Designing a nanobody against an Enterobacteriaceae cytoplasmic protein

The target is a cytoplasmic protein from Enterobacteriaceae, or possibly one domain of it. Its site combines acidic helices and loops with a strand rich in proline and valine.

Target sequence: MVDNIEQQVYELVRPYAGTYLFNIKQVELTPEIDLDTDLSIDELEAEDLMNKFFEELNVERGNFRIETYFPNHPFSWHPFKKTEPVPVPDFTISMLIESAKAGKWLYD

Starting nanobody: QVQLVESGGGSVQPGESLRLSCQASGRLSDFLRVAWYRQAPGKQRELVARITRNEVIRYGDSAWGRFTISRDNTRNTVYLQMTSLNVEDTAVYYCNGVPPSSVDSGIKLEYWGRGTQVTVSS

Co-folded model of the target and the binder:
């Protein structure tokens, strides 16, 4: 049962795993994989993935917002100001697995 | 702490090429991800290309087989090689990077460069 849910999450994520032009290298999926920093998934792809995750695995969306993991950063920018870093929460496969086991999104 | 500095922008004619460079004050080989984004006047910021520490590469629609992202750890630089440029490629190009996160936080920090202007005009 647990392995089945975890496997379903991997199968859902696999089509969105990053590839590069002229170089097709499969990324091994593990619970520690971050959708952004390990798979290069962008906001639009992540939103599509998460819509399928909630729908196909029957997981309650709760308070999930894609903007939590892909914050808007308006480019109000002066040449003299140093750039402030933007805090971004981790967005991992383990978070999807645990939410699927719970039947609802567990993270804010 | 961490600074990202873009260079290589300029004015070119349609069909020409440019190579953008992004350098970091820290070690780029340790970054979880480095990316190029761009923003033209009146448009939303869009992804151009991303490369992870493990060489997982993603291109945005705008790169459409014309652009190549690469990393040279010896020079501590990430490049964006742009070819077959057209007027729609006119934008400020930004380097973006995520260094290794703190073990304690569950939060990573995303750093942005100041940008470099690319102008394509006849």
């Amino acid at each position: 049962m647990v392995d089945n849910i975890e496997q379903q999450v991997y199968e859902l994520v696999r089509p969105y795993a990053g590839t590069y032009l002229f170089n097709i290298k499969q990324v091994e999926l593990t619970p520690e994989i971050d959708l952004d920093t390990d798979l290069s998934i962008d906001e639009l792809e992540a939103e599509d993935l998460m819509n399928k995750f909630f729908e196909e695995l029957n997981v309650e969306r709760g308070n999930f917002r894609i903007e939590t993991y892909f914050p808007n950063h308006p480019f109000s920018w002066h040449p003299f100001k140093k750039t402030e870093p933007v805090p971004v929460p981790d967005f991992t496969i383990s978070m999807l697995i645990e939410s699927a086991k719970a039947g609802k999104w567990l993270y804010d | 702490q961490v600074q990202l500095v873009e260079s290589g922008g300029g004015s070119v004619q349609p069909g020409e090429s440019l190579r953008l460079s992004c350098q970091a004050s820290g070690r780029l080989s340790d970054f979880l991800r480095v990316a190029w984004y761009r923003q033209a006047p009146g448009k939303q910021r869009e992804l151009v290309a991303r490369i992870t520490r493990n060489e997982v590469i993603r291109y945005g629609d705008s790169a459409w087989g014309r652009f190549t992202i690469s990393r040279d750890n010896t020079r501590n630089t990430v490049y964006l090689q742009m070819t077959s440029l057209n007027v729609e490629d006119t934008a400020v190009y930004y380097c973006n990077g995520v260094p290794p996160s703190s073990v304690d936080s569950g939060i990573k920090l995303e750093y942005w460069g100041r940008g470099t202007q690319v102008t394509v005009s006849s």

Numbering is sequential along each chain, with no antibody scheme. All structures and binding outcomes here come from computer prediction, and none is measured.

Initially, the binder's CDR1 and CDR2 loops face the target around D36, T37, S40 and E45, while CDR3 runs along target residues V86 to D90. Each variant is made from, and compared with, the best design so far, called the template.

What follows from G to L at position 106 and I to L at position 107, both in CDR3?

Result. Predicted affinity is lower, and the template stays. Binder G106 forms a backbone hydrogen bond with target D90, whereas L106 finds no steady partner. I107 rests against target P87, V88 and P89, but L107 reaches only P87. Either replacement could be responsible.

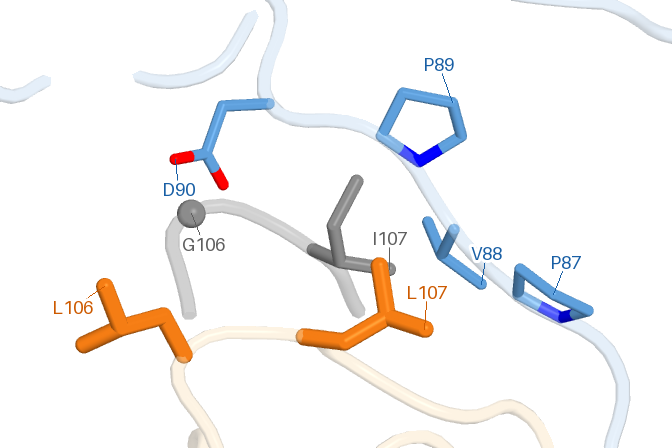
G to L at 106 and I to L at 107, with old side chains gray, new ones orange, and target P87 to D90 blue. Only one of the repeated predictions is pictured each time, with dashes for its possible hydrogen bonds; only those that persist from model to model count as bonds in the text.

How does CDR3 fare with G to N at position 106 and K to L at position 108?

Result. The pair is predicted to be severely damaging, and no reliable pose emerges. In the template, K108 makes salt bridges with target D34 and D90 and hydrogen bonds to the strand's backbone. Leucine cannot supply that charge, although the replacement at 106 may also contribute.

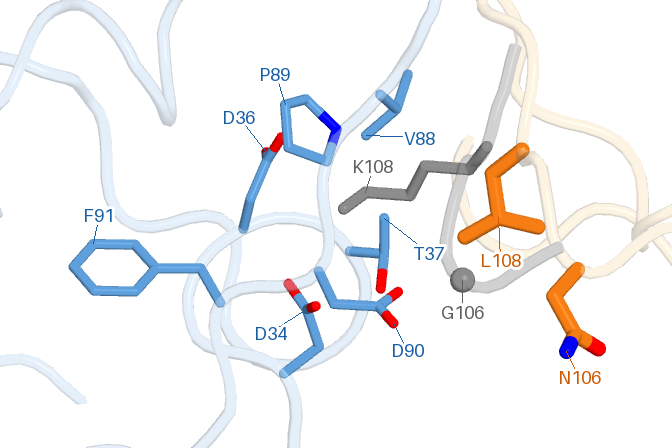
G to N at 106 and K to L at 108, near target D34, V88 and D90.

What does L to T at position 32, in CDR1, do?

Result. This variant is a poorer predicted binder. L32 leans on target T37, a contact the shorter threonine does not hold. The pose shifts, and binder R33 and R50 lose their salt bridges with target D36. New contacts, including binder Y37 with target D42, apparently do not compensate.

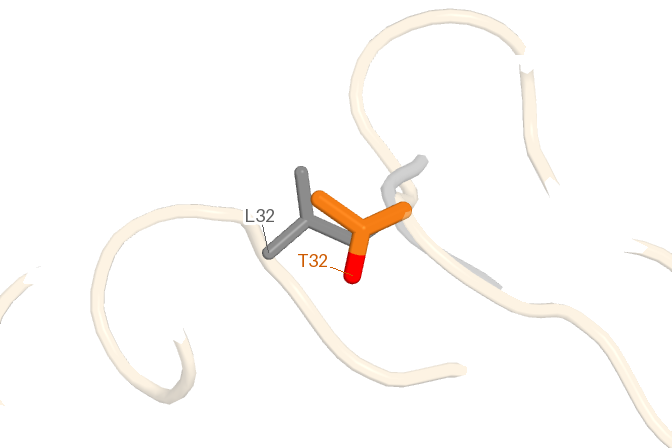
L to T at 32, with the old binder laid onto the new pose.

What about E to M at position 110, in CDR3?

Result. Predicted affinity is higher, and M110 enters the template. Both residues hydrogen bond to the backbone of target V86 and lie against V86 and V88. Methionine probably suits these nonpolar valines better than a charged carboxylate does. Binder R33 also gains contact with target T37.

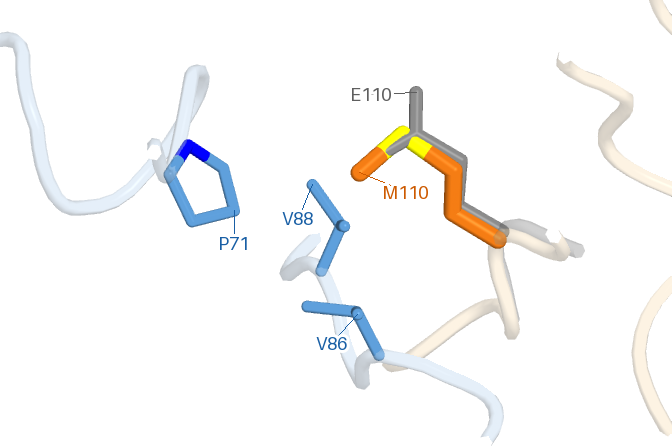
E to M at 110, beside target P71, V86 and V88.

How does R to Y at position 50, in CDR2, compare?

Result. It is computed to be strongly unfavorable. Tyrosine still touches target S40 but cannot reproduce arginine's salt bridge with D36, suggesting that positive charge matters here. Binder R33, L47 and T52 also lose packing against this acidic region.

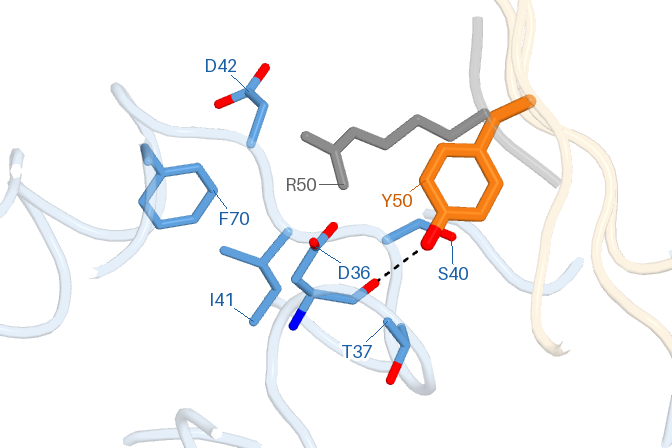
R to Y at 50, near target D36, S40 and D42.

What happens in CDR3 with I to W at position 107 and K to G at position 108?

Result. Predicted affinity is far lower, and the binder cannot be placed with confidence. Glycine removes the side chain that pairs with target D34 and D90, while tryptophan may fit poorly where isoleucine meets P87 to P89. Their effects cannot be separated.

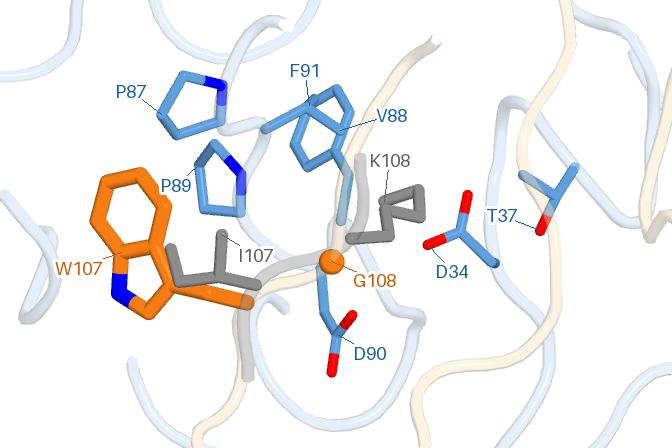
I to W at 107 and K to G at 108, near target D34 and P87 to D90.

What if R to T at position 58, in CDR2, accompanies K to I at position 108?

Result. The variant underperforms badly in silico, leaving its pose uncertain. The template's R58 pairs with target E45, and its K108 with D34 and D90. Removing both positive charges plausibly loosens separate parts of the interface at once.

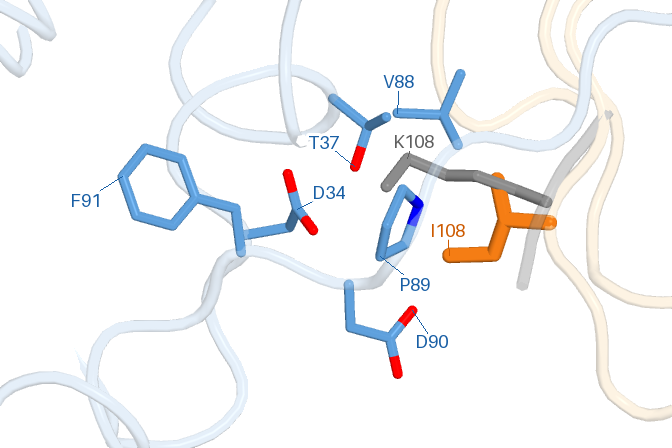
K to I at 108, near target D34, T37 and D90.

What comes of R to E at position 50 with L to V at position 109, in CDR3?

Result. The combination is a much poorer predicted binder. E50 hydrogen bonds to target S40, but the salt bridge with D36 disappears and the pose moves, possibly through repulsion between acids. V109 keeps leucine's contact with target P85 but loses P87, which may add to the cost.

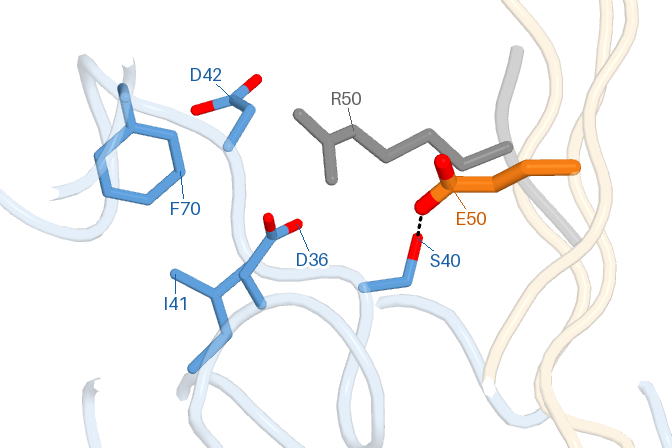
R to E at 50, near target D36, S40 and D42.

How does G to A at position 106 fare alone?

Result. It is computed to be unfavorable. The backbone hydrogen bond with target D90 survives, but binder I107 and K108 lose packing against target V88, while framework contacts appear at target H73. Even a methyl group may disturb how CDR3 lies along the strand.

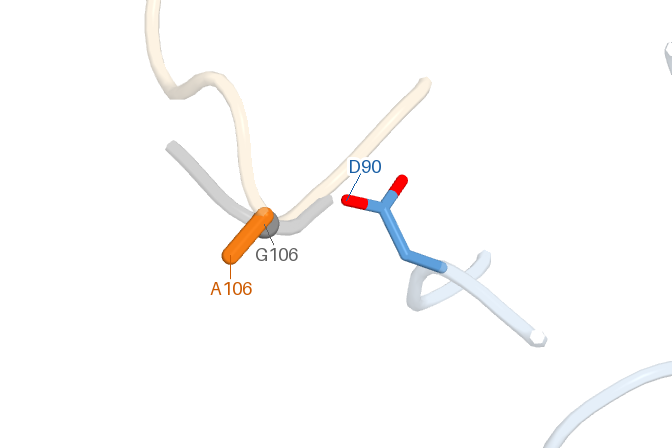
G to A at 106, beside target D90.

What about N to G at position 54, in CDR2, with D to R at position 104, in CDR3?

Result. The pair is predicted to be advantageous, and both are carried forward. Before and after, position 54 only grazes target Y20 and position 104 has no stable contact. Binder V56 gains target V27, while K108 loses its salt bridge with D90. These contacts do not clearly explain the gain, though a more positive binder may suit an acidic target.

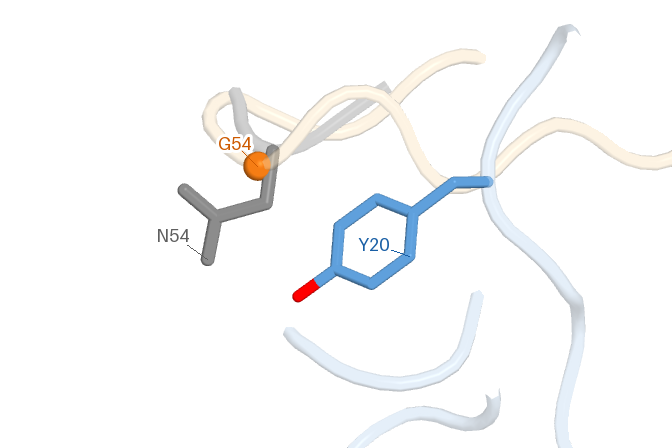
N to G at 54, beside target Y20.

What is the effect of P to R at position 99, in CDR3?

Result. It is predicted to be tolerated, with about the same affinity, and is not adopted. Neither residue steadily touches the target. Binder K108 regains its salt bridge with target D90 but gives up packing against V88.

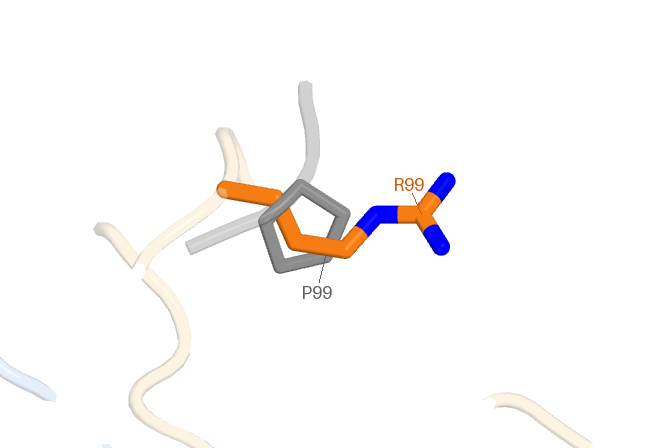
P to R at 99, with no target residue close enough to draw.

How do R to H at position 58 and I to V at position 107 perform together?

Result. They underperform in silico. H58 still touches target S40 and E45 but lacks arginine's salt bridge with E45 and hydrogen bond to the Y16 backbone. The smaller V107 keeps target P87 and loses P89. Either loss may outweigh the restored pairing of binder K108 with target D90.

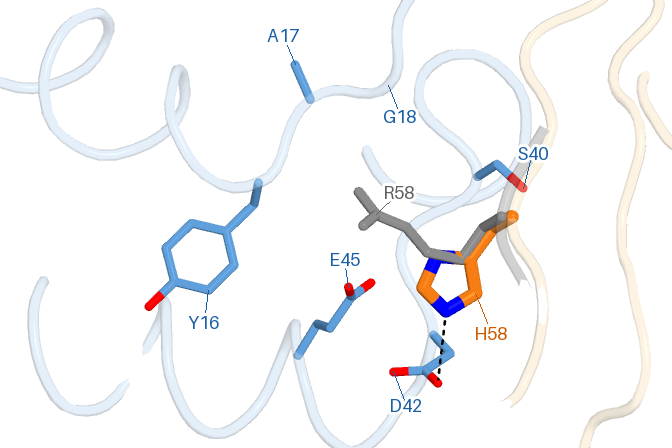
R to H at 58, near target Y16, S40 and E45.

What follows from L to I at position 32 and I to P at position 57, in CDR2?

Result. Predicted affinity is much lower. I32 only brushes target T37, and P57 loses isoleucine's contact with target L21. Binder R33 and T52 lose packing too. Altered branching at 32 or proline's backbone constraint could each be the cause.

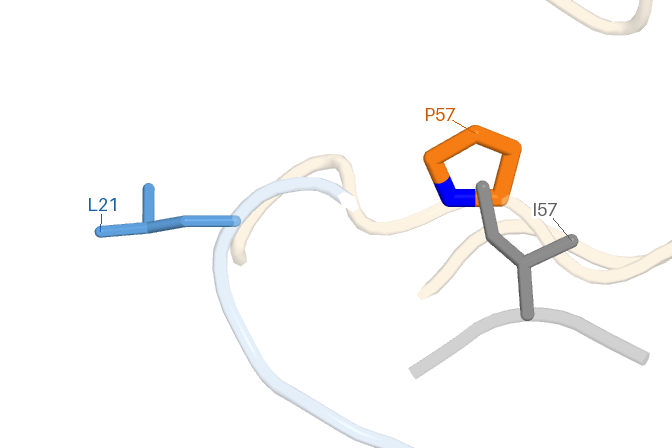
I to P at 57, beside target L21.

What if P to R at position 99 comes with S to P at position 105, also in CDR3?

Result. This variant outperforms the template in silico and replaces it. Neither position holds a target contact, before or after. Binder V56 gains target Y20 and K108 again pairs with D90, while some CDR3 packing against P85 and V88 is lost. Since R99 alone changes little, P105 probably makes the difference, alone or with R99, perhaps by stiffening the loop.

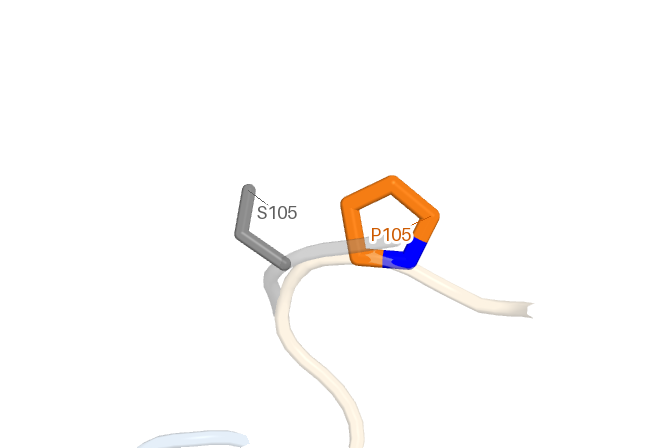
S to P at 105, with no target residue close enough to draw.

What does I to M at position 57 do?

Result. It is predicted to be damaging. In this template, I57 lies against target L21 and shares a backbone hydrogen bond with T19. Methionine loses both and merely skims Y20, while binder Y37 lets go of target D42. A side chain branched near the backbone may hold this segment in shape better.

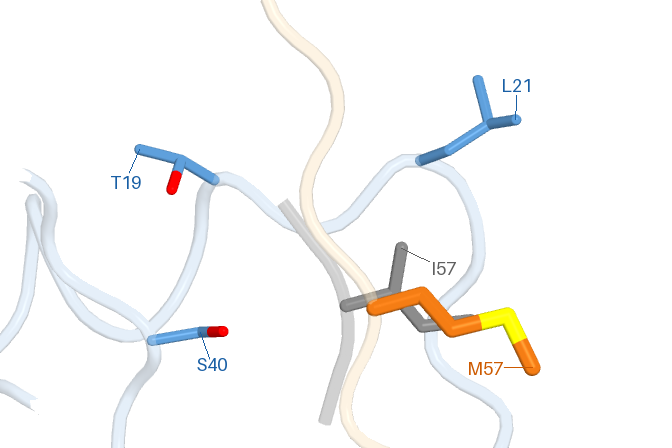
I to M at 57, near target T19, L21 and S40.

And I to V at position 57, with S to P at position 102, in CDR3?

Result. Predicted affinity is essentially unchanged, so the template stays. Valine, branched like isoleucine, preserves the contacts with target T19 and L21. Position 102 has no lasting target contact as either residue.

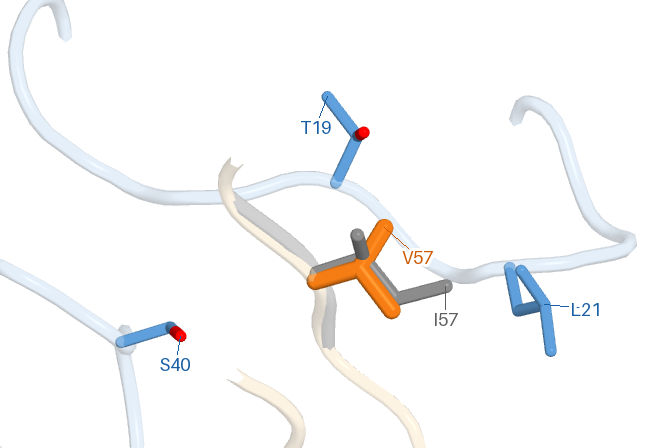
I to V at 57, near target T19, L21 and S40.

How does L to K at position 32 fare with K to L at position 108?

Result. The variant is a poorer predicted binder. K32 maintains contact with target T37. L108 keeps the backbone bond with target V88 but loses the D34 and D90 salt bridges and the contacts with T37 and P89. Binder Y37 and R50 also lose interactions with target D42. The missing charge at 108 is a likely contributor, though it is not tested alone.

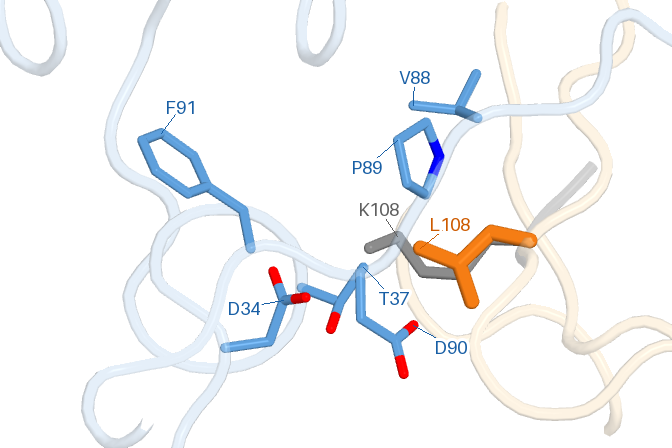
K to L at 108, near target D34, V88 and D90.

What happens with M to F at position 110?

Result. The replacement is computed to be highly unfavorable. Methionine touches target P71, V86 and V88, whereas phenylalanine keeps the V86 backbone bond but packs only against V88. Binder Y37 and V56 lose target D42 and L39, respectively. A rigid ring seems unable to fit as the flexible chain does.

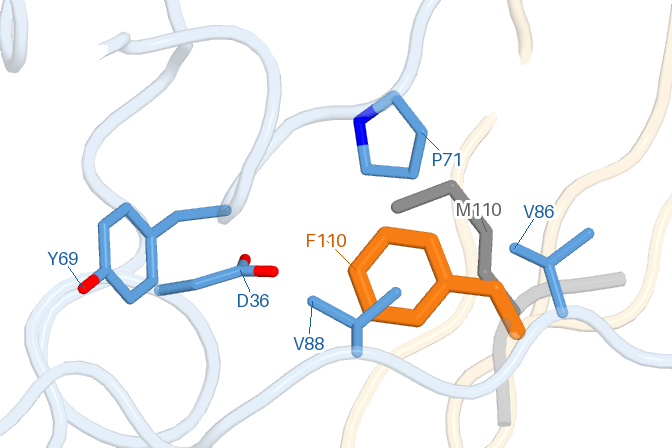
M to F at 110, near target P71, V86 and V88.

The best design overall carries N to G at position 54, P to R at 99, D to R at 104, S to P at 105 and E to M at 110. It is a far better predicted binder than the starting nanobody, and its interface is modelled with confidence.

Final sequence: QVQLVESGGGSVQPGESLRLSCQASGRLSDFLRVAWYRQAPGKQRELVARITRGEVIRYGDSAWGRFTISRDNTRNTVYLQMTSLNVEDTAVYYCNGVRPSSVRPGIKLMYWGRGTQVTVSS

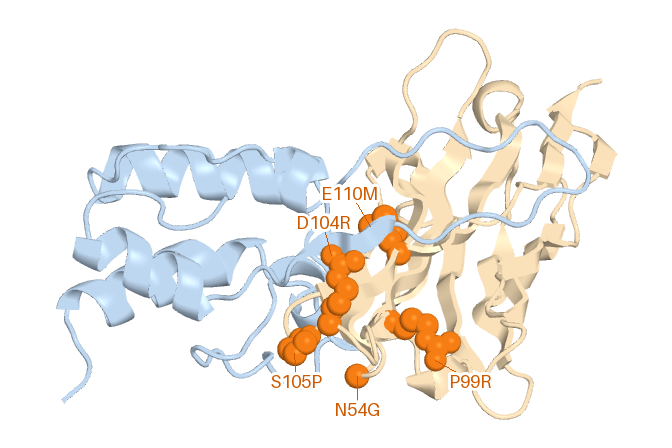
The final complex, with the target pale blue, the binder pale orange and side chains that differ from the start as orange spheres.

The predictions favor positive side chains facing this target's acids: binder R33 at D36, R50 at D36 and D42, R58 at E45, and K108 at D34 and D90. Along the target strand, they favor backbone pairing supported by binder glycine at 106, isoleucine at 107 and flexible, nonpolar methionine at 110. Leucine at 32 suits target T37, and isoleucine or valine at 57 suits target L21. Proline at 105 appears to help indirectly. The predictions argue against removing those positive charges, enlarging position 106, shortening 32, placing methionine or proline at 57, or putting an aromatic ring at 50 or 110.